A proline on a surface loop marks this site on a CheW-like domain-containing protein from Pseudomonadota. Beside it lie hydrophobic strand residues and a cluster of acidic side chains, and a 63-residue minibinder reaches across all of them.

Target: MEREQHLEQTPFAYLIGLEKAILNFAKGMPVHQTSIDNWVGVSFLTGDKVLLISLEEVVEIMRVPQLAPVPGVKPWLRGMATSRGELFAVTDFSGFLTQKISLLTHESRILVIHNADEYVGILVDRVLGLQRIANKNIKKAKTEIGSSLAPFITNAFIHDEGEIPIIDSKPLILDHRFNDISLREDELSEFEG

Starting binder: MKRRIRVRAVFFDRPGGILIPQLRFTDGTVYQQTYPVNGDPAEYRRVRRRWRSLARFIRRAMQ

Folding the sequences together gives this model.
Amino acid sequence: MEREQHLEQTPFAYLIGLEKAILNFAKGMPVHQTSIDNWVGVSFLTGDKVLLISLEEVVEIMRVPQLAPVPGVKPWLRGMATSRGELFAVTDFSGFLTQKISLLTHESRILVIHNADEYVGILVDRVLGLQRIANKNIKKAKTEIGSSLAPFITNAFIHDEGEIPIIDSKPLILDHRFNDISLREDELSEFEG
Amino acid sequence: MKRRIRVRAVFFDRPGGILIPQLRFTDGTVYQQTYPVNGDPAEYRRVRRRWRSLARFIRRAMQ
């Protein structure tokens, strides 16, 4: 009775373990000279895609709170939230890329990304876990070339079963701030406000 | 519905080294926070840059 073999198959037990692992990792991360080339990422699901993002870029993984409404915006900007005293917008990542708005469930999470003094909230369908990956297994991505995700991907984790693309927050910030002006100009149809 | 809703960032300096940025929407909605910048030019620039960036991002999502 000490170990239930089917516990690791329940999504809730896995997610709870991930949240605890992240807290312990951030609280007292050791420096290991014998494992110097490891990369640690957060694995997550958005739509039907499994993706990775560096743990160094993720400040917090939140349950979805009641979001403060933003008037006059596209549906994929889901609202505003705060974390650690900073106000940020929460973007439905799948909805931004594909115009398909994610359904919120109890499994939904916000990845709070901090890079260059910017906070960005990314709504994802599920957080799958932490992955420690040897740097030798991180290579230039071969998938998603030409897809709507391509601007946000340079590298991927290569493993026996395939490839998991790694999201780079820098292009994500740039796309939101500088290069998406044509979308703004196109939306005359409205929000019910 | 004749008018589109717009947003801008506005900044208020208050006595005591306090900076209050706002997002002001044309429908009357306002979001704000209070920052004790205490005369630190780097913190002042950081807060202004952050809130201007937030306003620009929201503008791109408007309409």

The structures and binding outcomes here are computed, and none has been measured. Each trial mutates the incumbent, the best binder so far.

## Trial 1: F25I/A61V

Q: Binder Phe25 rests on the target's loop at Val70 and Pro71, while helix residue Ala61 nestles against target Val73, Trp76 and Leu77. Is F25I/A61V a gain or a loss?

A: A large predicted loss. The binder shifts, Ile25 loses Val70, and Val61 loses Trp76. Branched side chains may fit these spots poorly, though either mutation could be responsible.

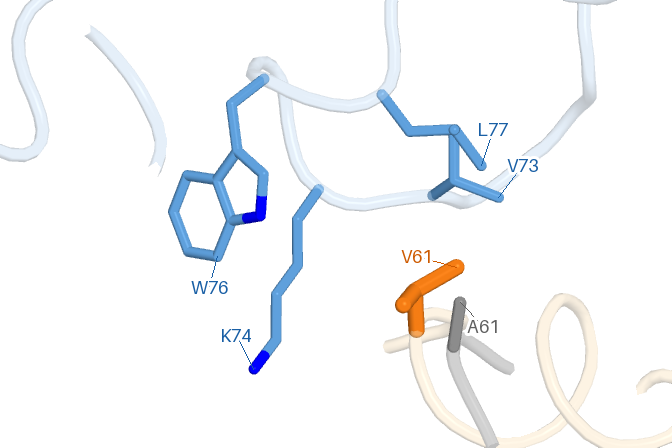
A61V beside target Val73, Lys74, Trp76 and Leu77, with the old side chain gray, the new one orange and the target blue. Throughout, dashed lines are the polar contacts of just the one model drawn; the description keeps to bonds found in a majority of the models.

## Trial 2: Y35N/M62L

Q: The binder's loop residue Tyr35 hydrogen-bonds to target Glu86, and its Met62 grazes the Pro71 loop. Does Y35N/M62L hold on as well?

A: No, far less well in the prediction, which finds no reliable pose. Asparagine may be too short to reach Glu86, but the leucine could also matter.

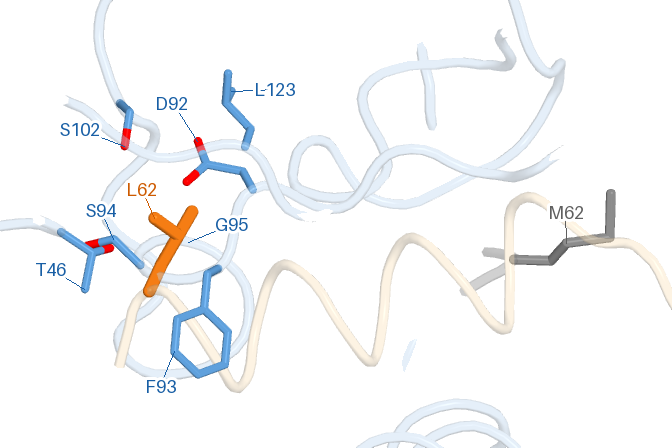
M62L laid onto the earlier pose, with target residues including Thr46, Asp92, Phe93 and Leu123.

## Trial 3: R8E/F12E

Q: Arg8 and Phe12, on the binder's first strand, have no steady hold on the target. Is R8E/F12E better, worse or equivalent?

A: A better binder by prediction, and the new incumbent. Neither glutamate settles against the target, so contacts don't explain the gain.

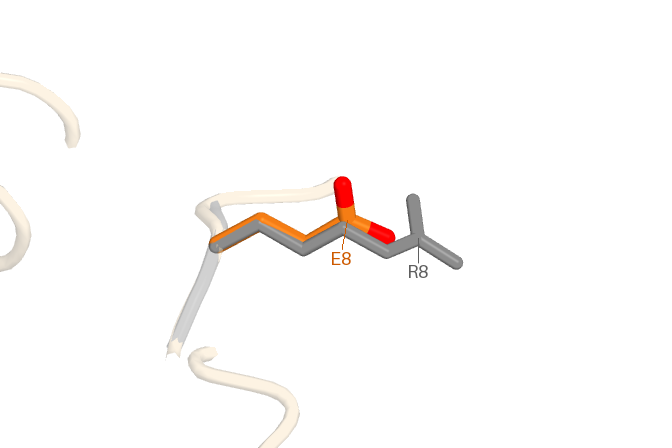
R8E with the old binder laid onto the new pose and no target residue near enough to draw.

## Trial 4: Y31I/M62Q

Q: On its third strand, the binder's Tyr31 touches target Ala68 and Met80 and hydrogen-bonds to the Pro69 backbone. Its Met62 still only skims the loop. What is the news for Y31I/M62Q?

A: Neutral news: predicted binding is about level, and the incumbent stays. Ile31 hardly reaches the target, while Gln62 bonds to the Pro71 backbone and lies against Gly72 and Val73. A loss and a gain may be cancelling.

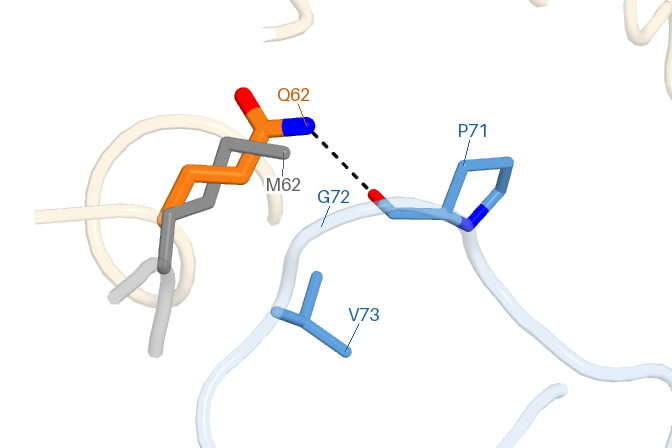
M62Q beside target Pro71, Gly72 and Val73.

## Trial 5: R4M/I58T

Q: Binder Arg4 is a loop residue with no steady partner, and Ile58 leans from the helix onto target Met80. Is R4M/I58T a good or bad idea?

A: A bad one: predicted binding drops sharply, with no trustworthy pose. The likelier cause is a smaller, polar threonine facing a greasy patch.

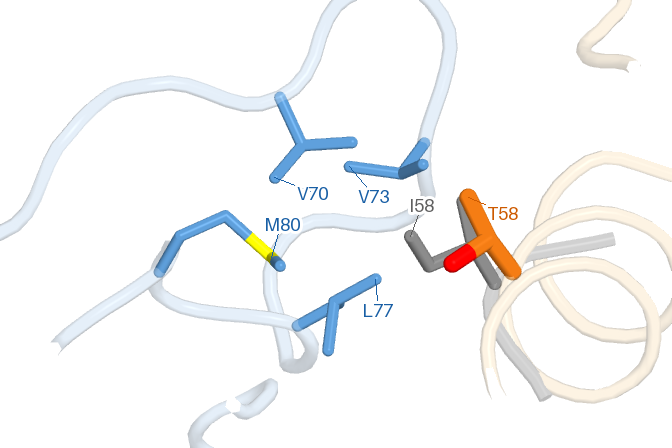
I58T laid onto the earlier pose, near target Val70, Val73, Leu77 and Met80.

## Trial 6: W51F/R60F

Q: In the binder's helix, Trp51 touches target Leu87 and Arg60 forms a salt bridge with target Asp175. Is W51F/R60F a gain or a loss?

A: A predicted gain, and it becomes the incumbent. Phe51 keeps Leu87, while Phe60 trades the salt bridge for target Trp76 and Phe96. Binder Phe57 now meets Trp76 too. This aromatic cluster plausibly buries more nonpolar surface, though the mutations share the credit.

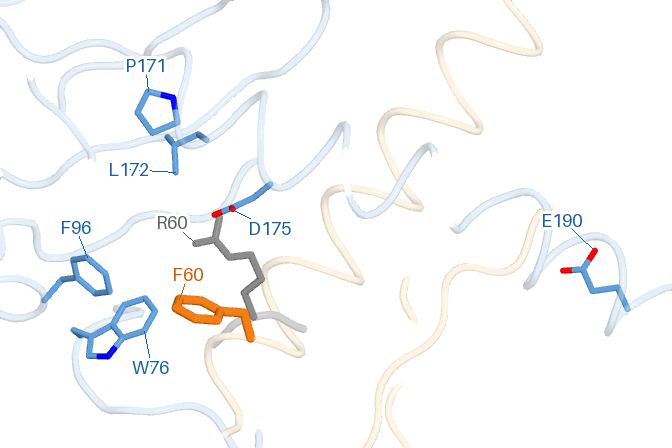
R60F among target residues including Trp76, Phe96 and Asp175.

## Trial 7: D27G/R46Y

Q: Binder Asp27 sits in a loop against target Pro71. Helix residue Arg46 pairs with target Glu86 and touches Asp117. Does D27G/R46Y keep its grip?

A: No, the modelled grip is far weaker, and no dependable pose emerges. Tyrosine cannot supply a positive charge to the acidic patch, and glycine may loosen the loop.

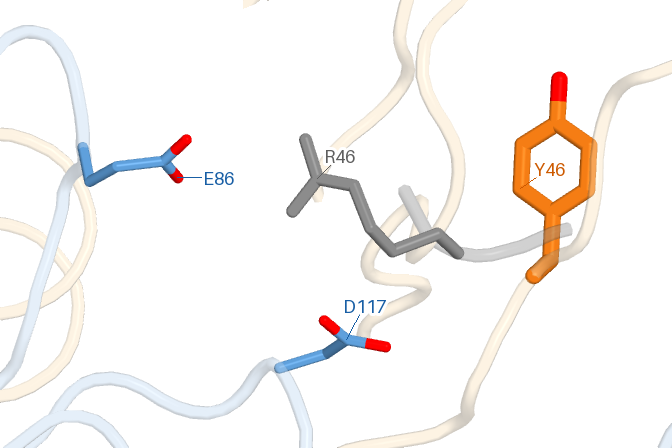
R46Y laid onto the earlier pose, beside target Glu86 and Asp117.

## Trial 8: K2P/D13E/Y31F/M62Q

Q: Binder Lys2 and Asp13 have no steady contacts. Tyr31 still meets target Ala68, Met80 and the Pro69 backbone, and Met62 now touches Val73. Is K2P/D13E/Y31F/M62Q better, worse or equivalent?

A: Predicted to be better, so all four carry forward. Phe31 gives up the hydrogen bond but covers Ala68, Val70 and Met80, and Gln62 again finds the Pro71 backbone. Pro2 and Glu13 stay out of the interface. Comparison with trial 4 suggests that the ring at 31 is useful, although other residues differ too.

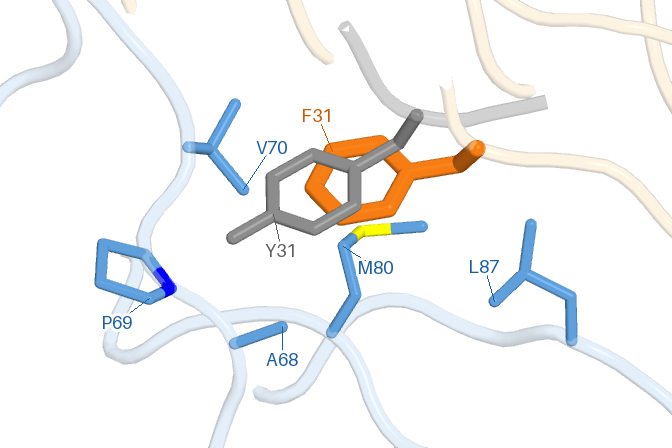
Y31F beside target Ala68, Pro69, Val70, Met80 and Leu87.

## Trial 9: R4K/R50Y

Q: Binder Arg4 remains unpartnered. Arg50, in the helix, forms a salt bridge with target Glu86, bonds to the Leu87 backbone and lies against Tyr119. What is the news for R4K/R50Y?

A: Neutral in the prediction, so the incumbent stands. Lys4 also lacks a partner. Tyr50 loses the salt bridge but bonds to the Leu87 and Tyr119 backbones and touches Glu118 and Tyr119, which may compensate.

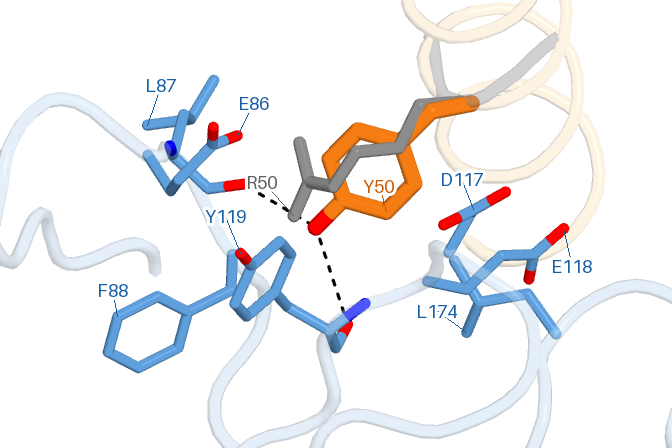
R50Y near target Glu86, Leu87, Glu118 and Tyr119, with the old binder laid onto the new pose.

## Trial 10: F25K/D27E/F31W/L54N

Q: Binder Phe25 and Asp27 flank target Pro71, while Phe31 and helix residue Leu54 both touch target Met80. Is F25K/D27E/F31W/L54N a good or bad idea?

A: A bad one: expected binding falls steeply, with no credible pose. Lysine and asparagine bring polar groups to nonpolar surfaces, and tryptophan may crowd its neighbours. The blame cannot be divided.

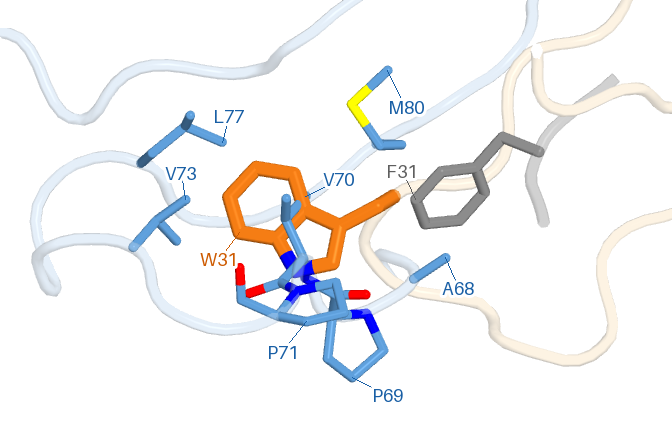
F31W laid onto the earlier pose, near target residues including Ala68, Val70, Pro71 and Met80.

## Trial 11: F31Y/F51Y/L54S/R59H

Q: Binder Phe31 and Leu54 share target Met80, Phe51 touches target Leu87, and Arg59 has no steady contact. Is F31Y/F51Y/L54S/R59H a gain or a loss?

A: A large computed loss, leaving the pose uncertain. Earlier incumbents carried Tyr31, so suspicion falls more on the small, polar Ser54 or the added hydroxyl at 51.

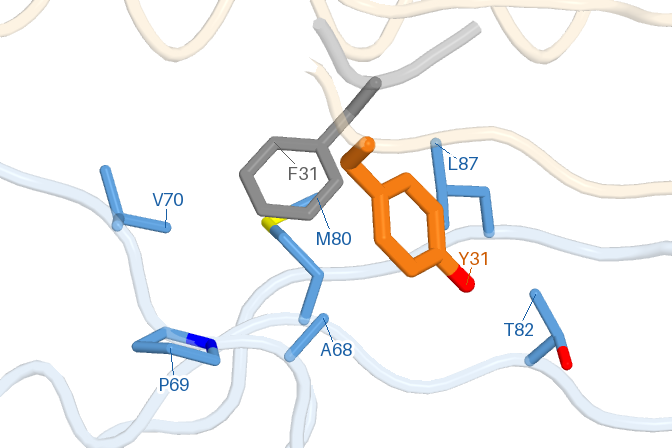
F31Y near target residues including Ala68, Val70, Met80 and Leu87.

## Trial 12: E8R/P36R/P41L/F60R

Q: Binder Glu8, Pro36 and Pro41 make no lasting contacts, while Phe60 lies against target Trp76 and Phe96. Does E8R/P36R/P41L/F60R hold on as well?

A: No, it is predicted to hold far less well. Arg8 touches target Phe191, Arg60 meets Asn179 instead of the aromatics, and binder Phe57 loses Trp76. That fits a role for the aromatic cluster, although replacing the prolines could also disturb the fold.

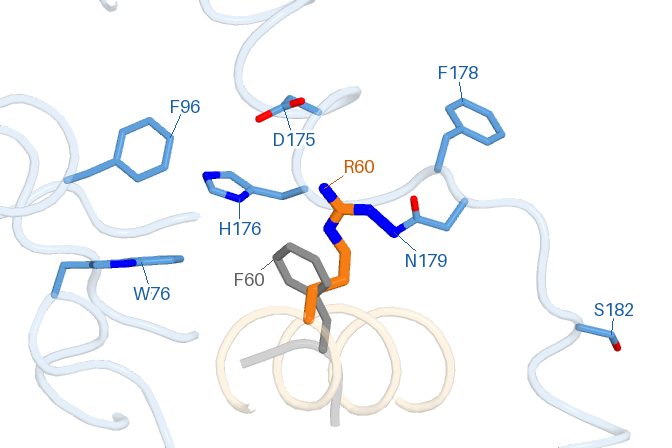
F60R near target residues including Trp76, Phe96, Asp175 and Asn179.

## Trial 13: R50N/F51L

Q: Binder Arg50 engages target Glu86, Leu87 and Tyr119, and Phe51 also touches Leu87. Is R50N/F51L better, worse or equivalent?

A: A worse binder by prediction. Both replacements only brush the target, and binder Tyr35 loses its bond to Glu86. The smaller side chains probably lack the reach.

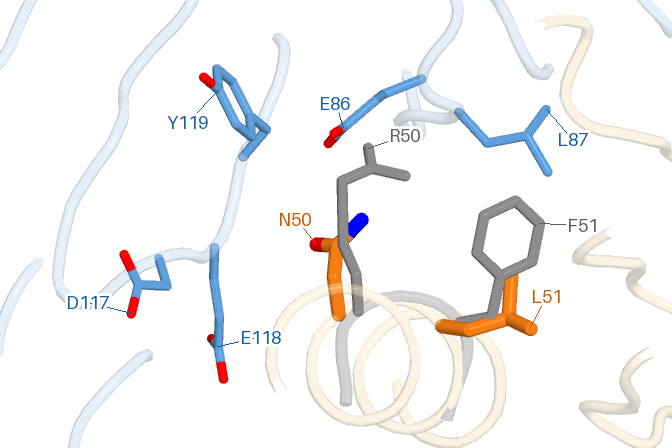
R50N/F51L near target Glu86, Leu87 and Tyr119, with the old binder laid onto the new pose.

## Trial 14: R50L/L54F

Q: Binder Arg50 has those same partners, and Leu54, a helical turn away, rests on target Met80. What is the news for R50L/L54F?

A: Bad news: predicted binding suffers greatly. Leu50 touches Glu86 and Leu87 without polar bonds. Phe54 spreads over Met80, Leu87, Phe88 and Ala89, but the binder shifts and its Phe31 loses Val70. The ring may be too bulky, or the missing bonds at 50 may be the cost.

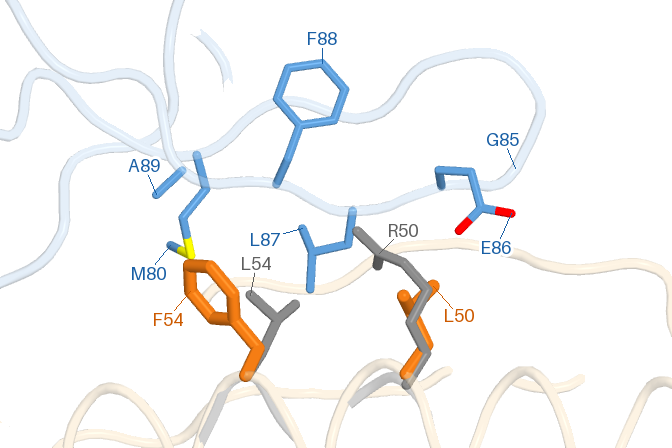
R50L/L54F near target residues including Met80, Glu86, Leu87 and Ala89, with the old binder laid onto the new pose.

## Trial 15: R49K/R59I

Q: In the binder's helix, Arg49 grazes target Glu118 and Arg59 has no steady partner. Is R49K/R59I a good or bad idea?

A: Neither, really: modelled binding holds about steady, and the incumbent stays. Lys49 also just skims Glu118 and Ile59 finds no partner, so both positions seem peripheral.

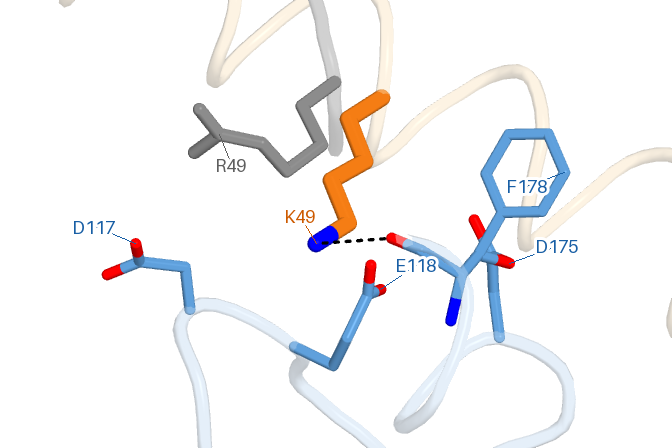
R49K near target Asp117, Glu118, Asp175 and Phe178.

## What this target wants

The best design comes from trial 8 and carries K2P/R8E/F12E/D13E/Y31F/W51F/R60F/M62Q. It is predicted to bind far better than the start, with a confidently modelled interface.

Final binder: MPRRIRVEAVFEERPGGILIPQLRFTDGTVFQQTYPVNGDPAEYRRVRRRFRSLARFIRFAQQ

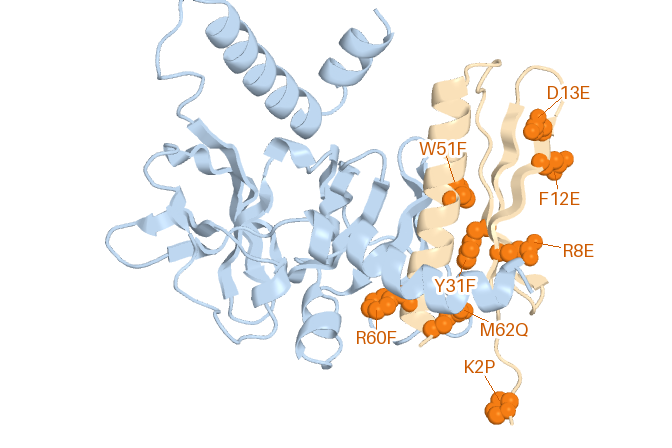
The final complex, with the target pale blue, the binder pale orange and the changed side chains as orange spheres.

Since the mutations came in groups, each preference is an inference. The predictions favor hydrophobic cover for the target's Pro71 loop and Met80, supplied by binder Phe25, Phe31, Leu54 and Ile58. They also favor aromatic rings at binder positions 57 and 60 against target Trp76, a small alanine at 61, and a glutamine at 62 that reaches the Pro71 backbone.

At the acidic end, they favor keeping binder Tyr35 and Arg46 on target Glu86, with a ring at 51 over Leu87. Position 50 appears to need a long side chain that can hydrogen-bond to the Leu87 backbone, either arginine or tyrosine.

The changes to avoid, on these predictions, are polar residues at binder positions 25, 54 and 58, extra bulk at 54 or 61, and shorter side chains at 35 or 50.